# Fitting an antibody to a charged and greasy surface

How can one binder satisfy positive charges, negative charges and exposed hydrocarbon at once? This site on Engulfment and cell motility protein 2-like, from Euteleostomi, mixes all three across its strands, loops and a helix. Covering a nonpolar patch can pay, but stripping water from a neighboring charge is costly unless that charge finds a partner.

Target sequence: MPPPPPPPDIVKVAVEWPGANAQLLEFDQKRPLVSIIKEVCDGWSLPNPEYYTLRYADGAQLYITEQTRGDIKNGTILQLAVSPVGLG

Starting antibody Fv: VH: QVQLQETGGGLVQPGGSMKISCVTSGFTFSKYKMSWVRQSPGKGLEWVAEIRNKDNSYTTYYAPSVKGRFTVSRDDSQNMVYLQMNNLRAEDTGIYYCAQQRIENLALEYWGQGTTVTVSS VL: DIVLTQTPLTLPVSPGQRATISCRASQSLVEYGINLLNWYQQKPGQPPKLLVHAASNLASGVPARFSGSGSGTDFTLTIHPVEPEDFATYYCQQNWERPWTFGGGTKLEIK

Folding the sequences together gives this model.
């Protein structure tokens, strides 16, 4: 019988997209980034979530990858952005 | 064309158990988090429980007044939400609504018509 | 738990007039630049209907005569002009922290 999963590590973040009202999302920090991006896209009815990525809204605007997401915490403001590597 | 319909309410004795259900249609149920909210003349509107979607690990939350007695669950293949209510008390009497949370925030966009639960003393 | 206090409890108005309903929170509801307060309308025998989310954003299909405003702890729902179908009970509700709580309601009545 497997051990129970650890409690979710839920964070609240705001996500921005030009010309739209910001979204407020609550998610487990361990949740796959692609799943989070899909949910953000669904909230704005944006098709093709593979076209997008997330970045911090601060001055550096660093793109978030699975390896670099460790600093997402309550109060973080993110931006949805067209992925610099992707063509749909 | 979004529809939510609660069923299963009725009369139950204090200390008893009851399971109520909410059938949904007109939206992609698996994308949405769902809540139960109850209403009574004495206490007004009271949020009771939340169940999040699969991508959010089906995490559940409960109001303190029901925690440990109520269990919310869902069946994405049938577009159903359930509320199992145990050790019922008179103060649990009310109309129970299921409601769909908006994706982009936490507001309750669509509500069912409600099912009445009466816990008689 | 966050307490939401609505005033007035009952608001008599005539059609065509302005109705102003207040909701005061026991603590600030601003998080990440978003005011986590919603407004619902409820008519007898019906479930609540979402009118306003995030303090000021009208839900789909809600007439422009409804508006929400406010920030922090003090929020207002305004109806101008009041139409006959607007006589109902109005509730504010917060999403700042669980348990999500509702105000006690304001009954808009025909004067």
């Amino acid at each position: 019988m497997p051990p129970p999963p650890p409690p979710p590590d839920i964070v609240k973040v705001a996500v921005e997209w030009p010309g739209a009202n910001a979204q407020l999302l609550e998610f487990d920090q361990k949740r796959p980034l692609v799943s989070i991006i899909k949910e953000v896209c669904d909230g704005w009815s944006l098709p093709n979530p593979e076209y997008y990525t997330l970045r911090y809204a601060d001055g550096a605007q660093l793109y978030i990858t699975e390896q670099t997401r460790g600093d997402i915490k309550n109060g973080t403001i993110l931006q949805l952005a067209v992925s610099p590597v992707g063509l749909g | 064309q979004v529809q939510l319909q609660e069923t299963g309410g009725g009369l139950v004795q204090p200390g008893g158990s009851m399971k109520i259900s909410c059938v949904t249609s007109g939206f992609t149920f698996s994308k949405y988090k769902m809540s139960w909210v109850r209403q009574s003349p004495g206490k007004g509107l009271e949020w009771v429980a939340e169940i999040r979607n699969k991508d959010n690990s089906y995490t559940t939350y409960y109001a303190p007044s029901v925690k440990g007695r109520f269990t919310v669950s869902r069946d994405d293949s049938q577009n159903m939400v359930y509320l199992q209510m145990n050790n019922l008390r008179a103060e649990d009497t009310g109309i129970y609504y299921c409601a769909q949370q908006r994706i982009e925030n936490l507001a309750l966009e669509y509500w069912g018509q409600g099912t009445t639960v009466t816990v008689s003393s | 738990d966050i307490v939401l206090t609505q005033t007035p409890l009952t608001l008599p108005v005539s059609p065509g007039q302005r109705a102003t309903i207040s909701c005061r929170a026991s603590q600030s509801l601003v998080e990440y630049g978003i005011n986590l307060l919603n407004w619902y309308q409820q008519k007898p025998g019906q479930p609540p209907k979402l009118l306003v989310h995030a303090a000021s954003n009208l839900a789909s299909g809600v007439p422009a005569r409804f508006s929400g405003s406010g920030s922090g702890t003090d929020f207002t729902l305004t109806i101008h002009p009041v139409e006959p179908e607007d006589f109902a009970t109005y509730y504010c509700q917060q999403n700042w922290e669980r348990p999500w709580t509702f105000g006690g309601g304001t009954k808009l009545e025909i004067k």

Every structure and binding effect here is computed, and none is measured. Numbering runs sequentially along each chain and follows no antibody scheme. Binder residues are always marked heavy or light, and unmarked residues belong to the target. Each trial modifies the baseline, the best design so far, and is compared with it.

## Trial 1

Q: Heavy D55, in CDR-H2, hydrogen-bonds through its backbone to R31, while light W100, in CDR-L3, has no steady target contact. What does heavy D55->N / light W100->Q do?

A: Predicted affinity is far lower, and no reliable pose emerges. Losing a negative charge near R31 may hurt, or the tryptophan may support the antibody's own loops.

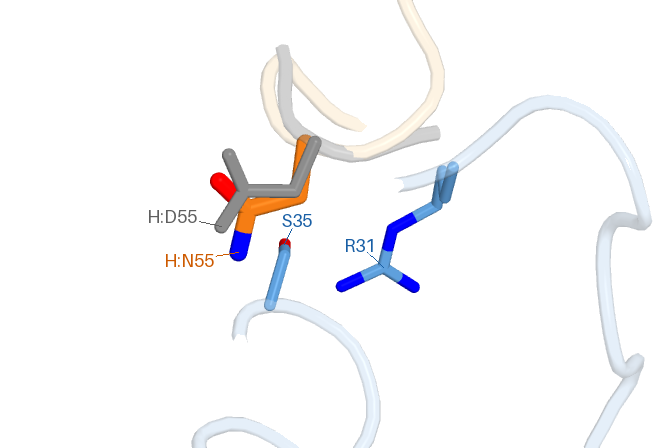
Heavy D55->N near R31 and S35, with the old side chain gray, the new one orange and target residues blue. In every panel, a dashed line is a polar contact in that particular model; the discussion ignores those that don't recur across predictions.

## Trial 2

Q: Heavy T59, also in CDR-H2, only grazes P8. How does heavy D55->N / heavy T59->P fare?

A: Computed binding goes down sharply, leaving the pose uncertain. The same charge is removed, and proline may also distort the backbone.

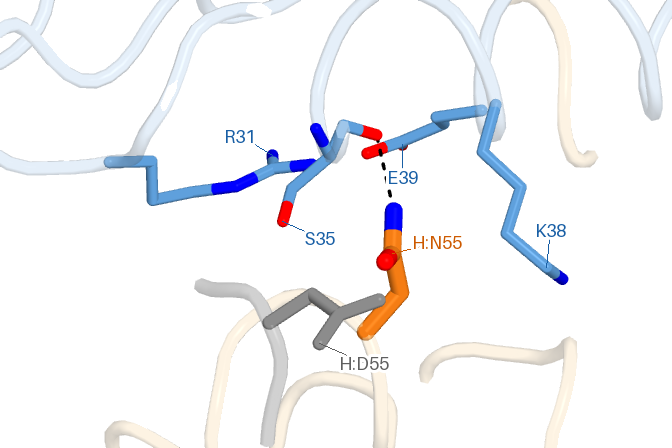
Heavy D55->N with R31, S35, K38 and E39.

## Trial 3

Q: Heavy K33, in CDR-H1, forms a salt bridge with E39 on the helix. What follows from heavy K33->Y?

A: The design is far less likely to bind, by the model, and cannot be placed confidently. This lone change suggests that a neutral ring is a poor substitute for the positive charge facing E39.

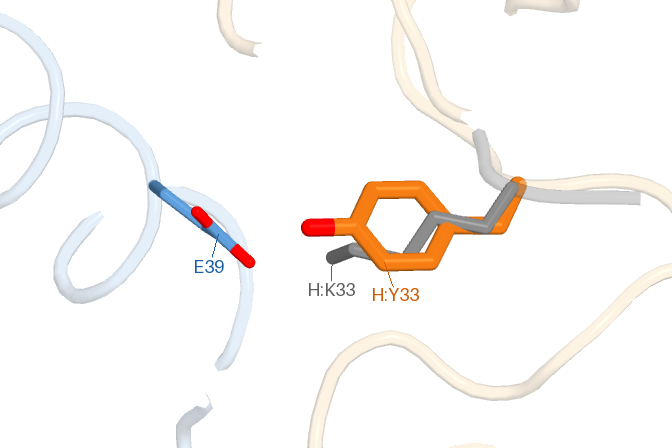
Heavy K33->Y beside E39.

## Trial 4

Q: What about heavy D55->Y / heavy T59->M, at the positions beside R31 and P8?

A: Predicted affinity decreases greatly. There is no dependable pose to inspect, though lost charge or added bulk in CDR-H2 could be responsible.

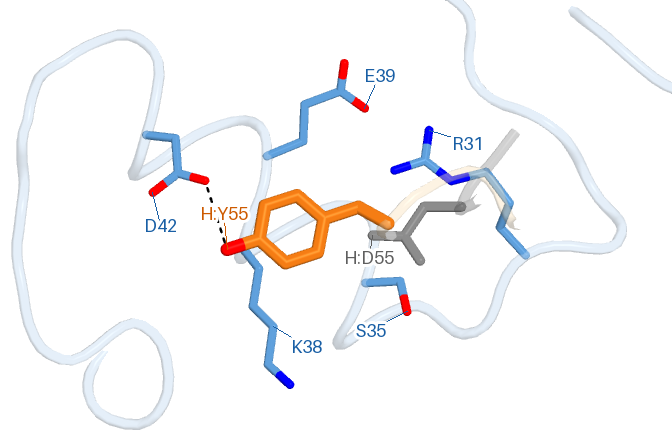
Heavy D55->Y with R31, S35, K38, E39 and D42.

## Trial 5

Q: Heavy N56, in CDR-H2, hydrogen-bonds to R31, and the backbone of light W96, in CDR-L3, bonds to K12. What comes of heavy N56->S / light W96->L?

A: Computed binding goes far down, with no settled pose. Serine may be too short to reach R31, or leucine may support its loop differently.

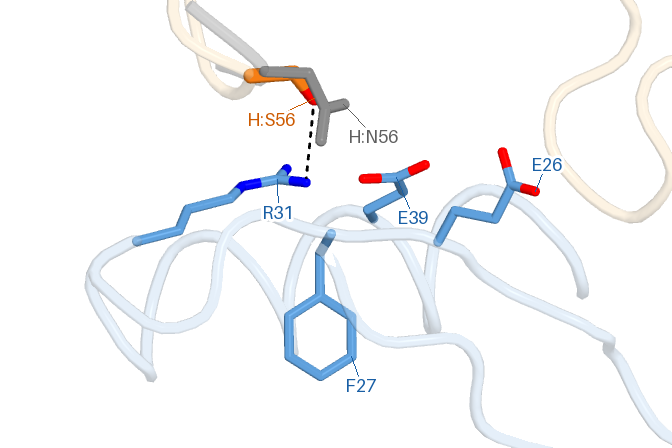
Heavy N56->S with E26, F27, R31 and E39.

## Trial 6

Q: Heavy K31, in CDR-H1, pairs with D42 but lies near the like-charged K38. Light I34, in CDR-L1, rests against L24. What does heavy K31->E / light I34->E do?

A: Predicted affinity is much lower, and the placement is unclear. One glutamate may repel D42, while the other may press a charge against hydrocarbon.

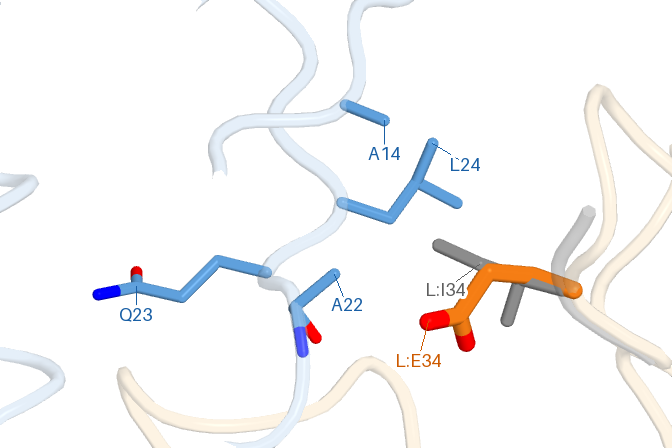
Light I34->E, laid onto the baseline's pose, with A14, A22, Q23 and L24.

## Trial 7

Q: Light Y32, in CDR-L1, contacts K12, A14, L24 and G75 and hydrogen-bonds to the backbones of K12 and G75. Light R98, in CDR-L3, forms a salt bridge with E26. How does light Y32->I / light R98->T fare?

A: By the model, this variant is much less likely to bind, and its pose is unresolved. Both changes remove polar groups, and this trial cannot separate their effects.

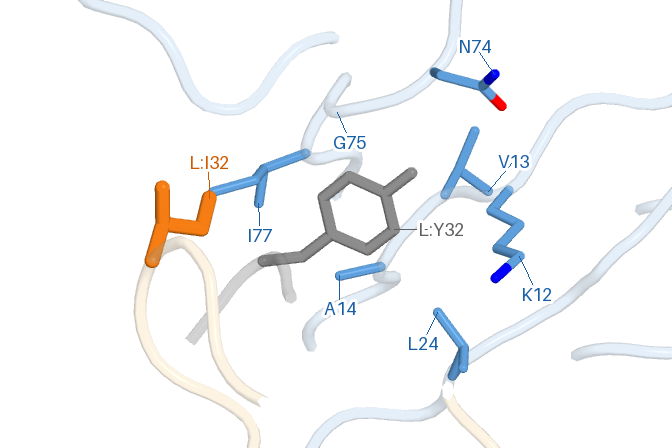
Light Y32->I, laid onto the baseline's pose, near K12, A14, L24 and G75.

## Trial 8

Q: Light N57, in CDR-L2, brushes N21, and heavy K31 pairs with D42. What happens with heavy K31->N / light N57->H?

A: Predicted affinity decreases steeply, so the starting design remains the baseline. No trustworthy pose results, but losing the D42 salt bridge is a suspect shared with trial 6.

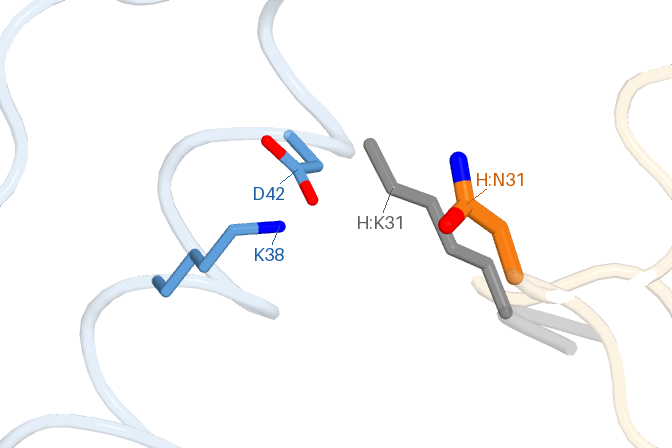
Heavy K31->N with K38 and D42.

## Trial 9

Q: Heavy T59 skims P8, and light Y32 bonds to the backbones of K12 and G75. What does heavy T59->Y / light Y32->I do?

A: Predicted affinity is higher, and both changes enter the baseline. Heavy Y59 lies against P7 and P8, while light I32 nestles among K12, V13, A14, G75 and I77. Both plausibly improve nonpolar contact, though neither is tested alone. Since light I32 is tolerated here, suspicion in trial 7 shifts toward the loss of light R98.

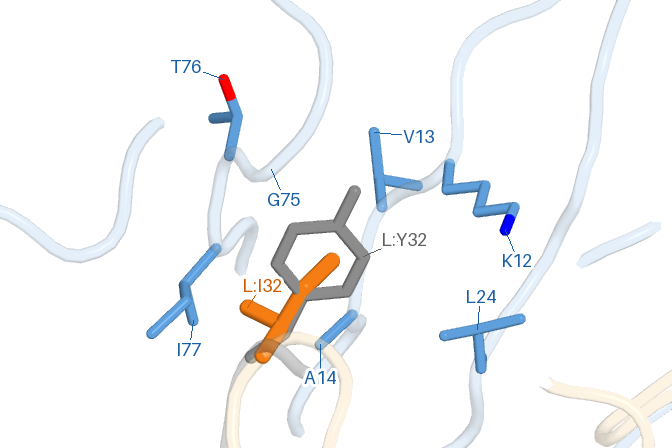
Light Y32->I with K12, V13, A14, L24, G75 and I77.

## Trial 10

Q: Heavy R52, in CDR-H2, touches I10 and holds E26 by a salt bridge and a hydrogen bond to its backbone. What follows from heavy R52->M?

A: Computed binding goes up greatly, and this becomes the baseline. Methionine lies against I10 and E26. Heavy K33 now bonds to the E26 backbone, heavy D55 gains a salt bridge with R31, and heavy N56 meets F27, although some CDR-H3 contacts disappear. A flexible nonpolar side chain may suit the spot beside I10 while letting its neighbors supply the polar bonds.

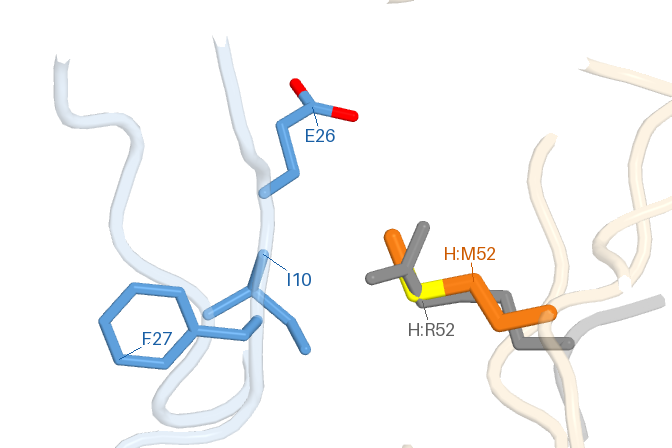
Heavy R52->M with I10, E26 and F27.

## Trial 11

Q: Heavy M52 covers I10 and E26, while heavy D55 pairs with R31 and hydrogen-bonds to S35. How does heavy M52->K / heavy D55->N compare?

A: Predicted affinity is lower, and the baseline stands. Lysine makes a salt bridge with E26, and asparagine hydrogen-bonds to R31 and E39. These apparently fail to repay the lost I10 packing and R31 salt bridge.

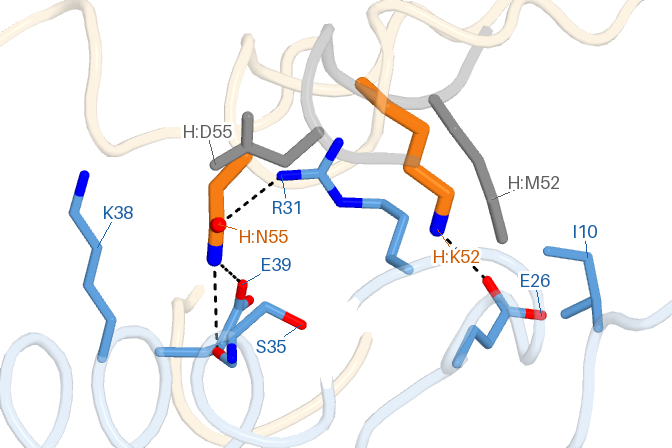
Heavy M52->K / heavy D55->N with I10, E26, R31, S35 and E39.

## Trial 12

Q: Heavy N56 touches F27 and hydrogen-bonds to R31 and the D28 backbone. What does heavy N56->F do?

A: Computed binding goes down sharply, and the change is dropped. The ring contacts I10, E26, D28 and R31, but both hydrogen bonds vanish, as does the bond from heavy K33 to the E26 backbone. It probably covers polar groups without satisfying them.

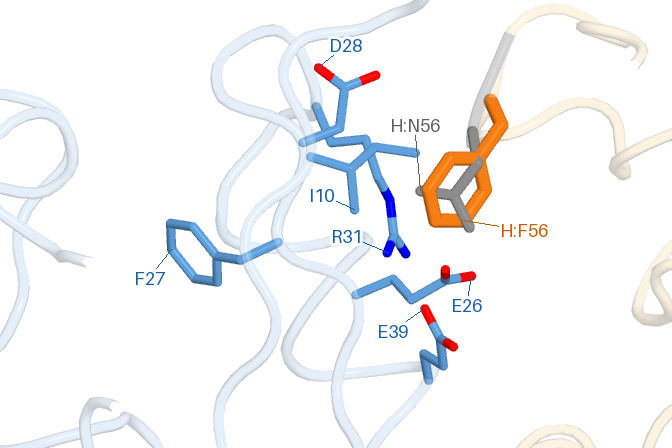
Heavy N56->F with I10, E26, F27, D28 and R31.

## Trial 13

Q: Heavy E104, in CDR-H3, touches Q23 and G43 and shares a backbone hydrogen bond with L24. Heavy N56 still bonds to D28 and R31. What comes of heavy N56->D / heavy E104->Y?

A: Predicted affinity increases, and the baseline takes both changes. Heavy D56 keeps the F27 and D28 contacts and forms a salt bridge with R31, despite lying near the like-charged E39. Heavy Y104 settles among V15, Q23, L25, V40, G43 and W44 and hydrogen-bonds to the V40 backbone, while heavy N105 takes over the bond to L24. Filling this largely nonpolar pocket, pairing with R31, or both could explain the gain.

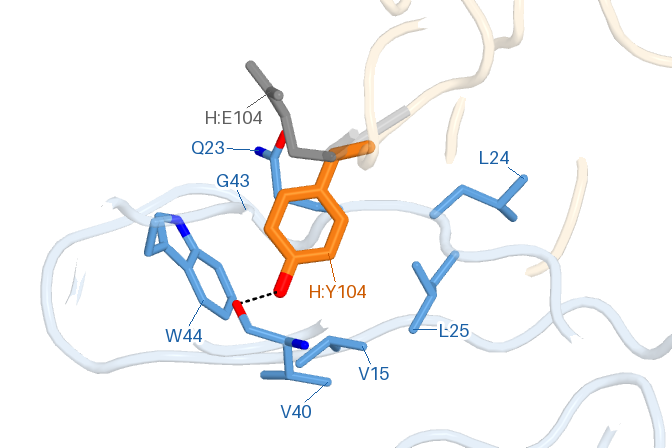
Heavy E104->Y with V15, Q23, L24, L25, V40, G43 and W44.

## Trial 14

Q: Heavy D56 pairs with R31, and light W96 bonds through its backbone to K12. What about heavy D56->Y / light W96->T?

A: The variant is less likely to bind, by the model, and is set aside. Threonine keeps the K12 bond. Tyrosine packs broadly and hydrogen-bonds to R31, E39 and the E26 backbone, but gives up the salt bridge. With trial 12, this suggests that rings suit heavy position 56 poorly, though the light change may contribute.

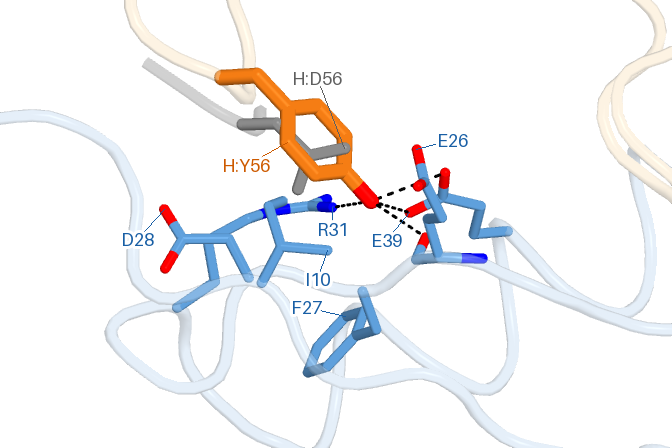
Heavy D56->Y with I10, E26, F27, D28, R31 and E39.

## Trial 15

Q: Light H53, in the framework, scarcely reaches Q23, and light R98 pairs with E26. What does light H53->Y / light R98->Y do?

A: Predicted affinity is far lower, so the baseline is unchanged. Light Y53 finds no steady contact, and light Y98 only grazes E26. Heavy K33 and heavy I103 also lose contacts with the helix. As in trial 7, the missing E26 salt bridge is a likely cause, although neither trial isolates it.

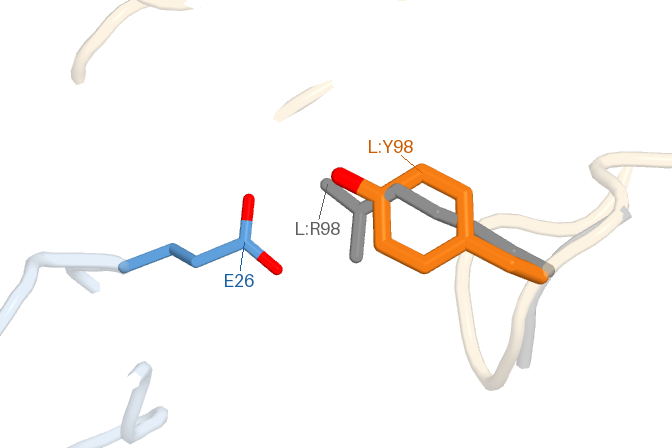
Light R98->Y beside E26, with the old binder laid onto the new pose.

## What this target wants

The best design comes from trial 13 and carries heavy R52->M / heavy N56->D / heavy T59->Y / heavy E104->Y / light Y32->I. Its predicted affinity is far higher than that of the start, and its interface is modelled with confidence.

Final sequence: VH: QVQLQETGGGLVQPGGSMKISCVTSGFTFSKYKMSWVRQSPGKGLEWVAEIMNKDDSYYTYYAPSVKGRFTVSRDDSQNMVYLQMNNLRAEDTGIYYCAQQRIYNLALEYWGQGTTVTVSS VL: DIVLTQTPLTLPVSPGQRATISCRASQSLVEIGINLLNWYQQKPGQPPKLLVHAASNLASGVPARFSGSGSGTDFTLTIHPVEPEDFATYYCQQNWERPWTFGGGTKLEIK

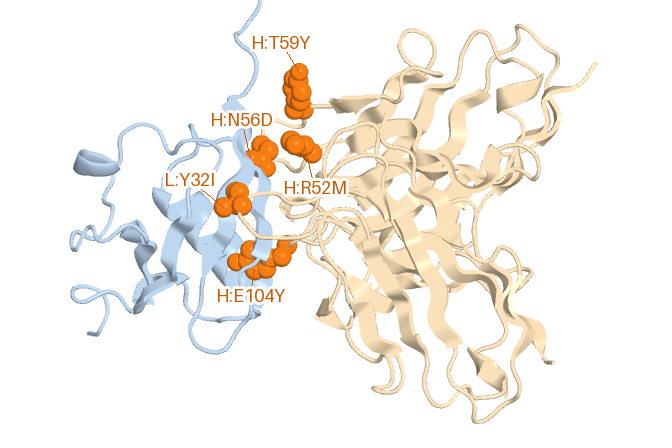
The whole final complex, with the target pale blue, the binder pale orange and side chains that differ from the start as orange spheres.

The predictions favor matched charges: positive side chains at heavy 31, heavy 33 and light 98 facing D42, E39 and E26, and short acidic ones at heavy 55 and heavy 56 around R31.

They also favor nonpolar packing, with methionine at heavy 52 against I10, tyrosine at heavy 59 against P8, and tyrosine at heavy 104 between the strands and helix. Aliphatic side chains at light 32, light 34 and light 36 cover the patch around L24. Of the retained changes, only the methionine is tested alone.

The model argues against rings at heavy 33 or heavy 56 and, less directly, against removing the matched charges or placing a charge beside L24. Yet a salt bridge is not always worth keeping: at heavy 52, predicted affinity is higher without one.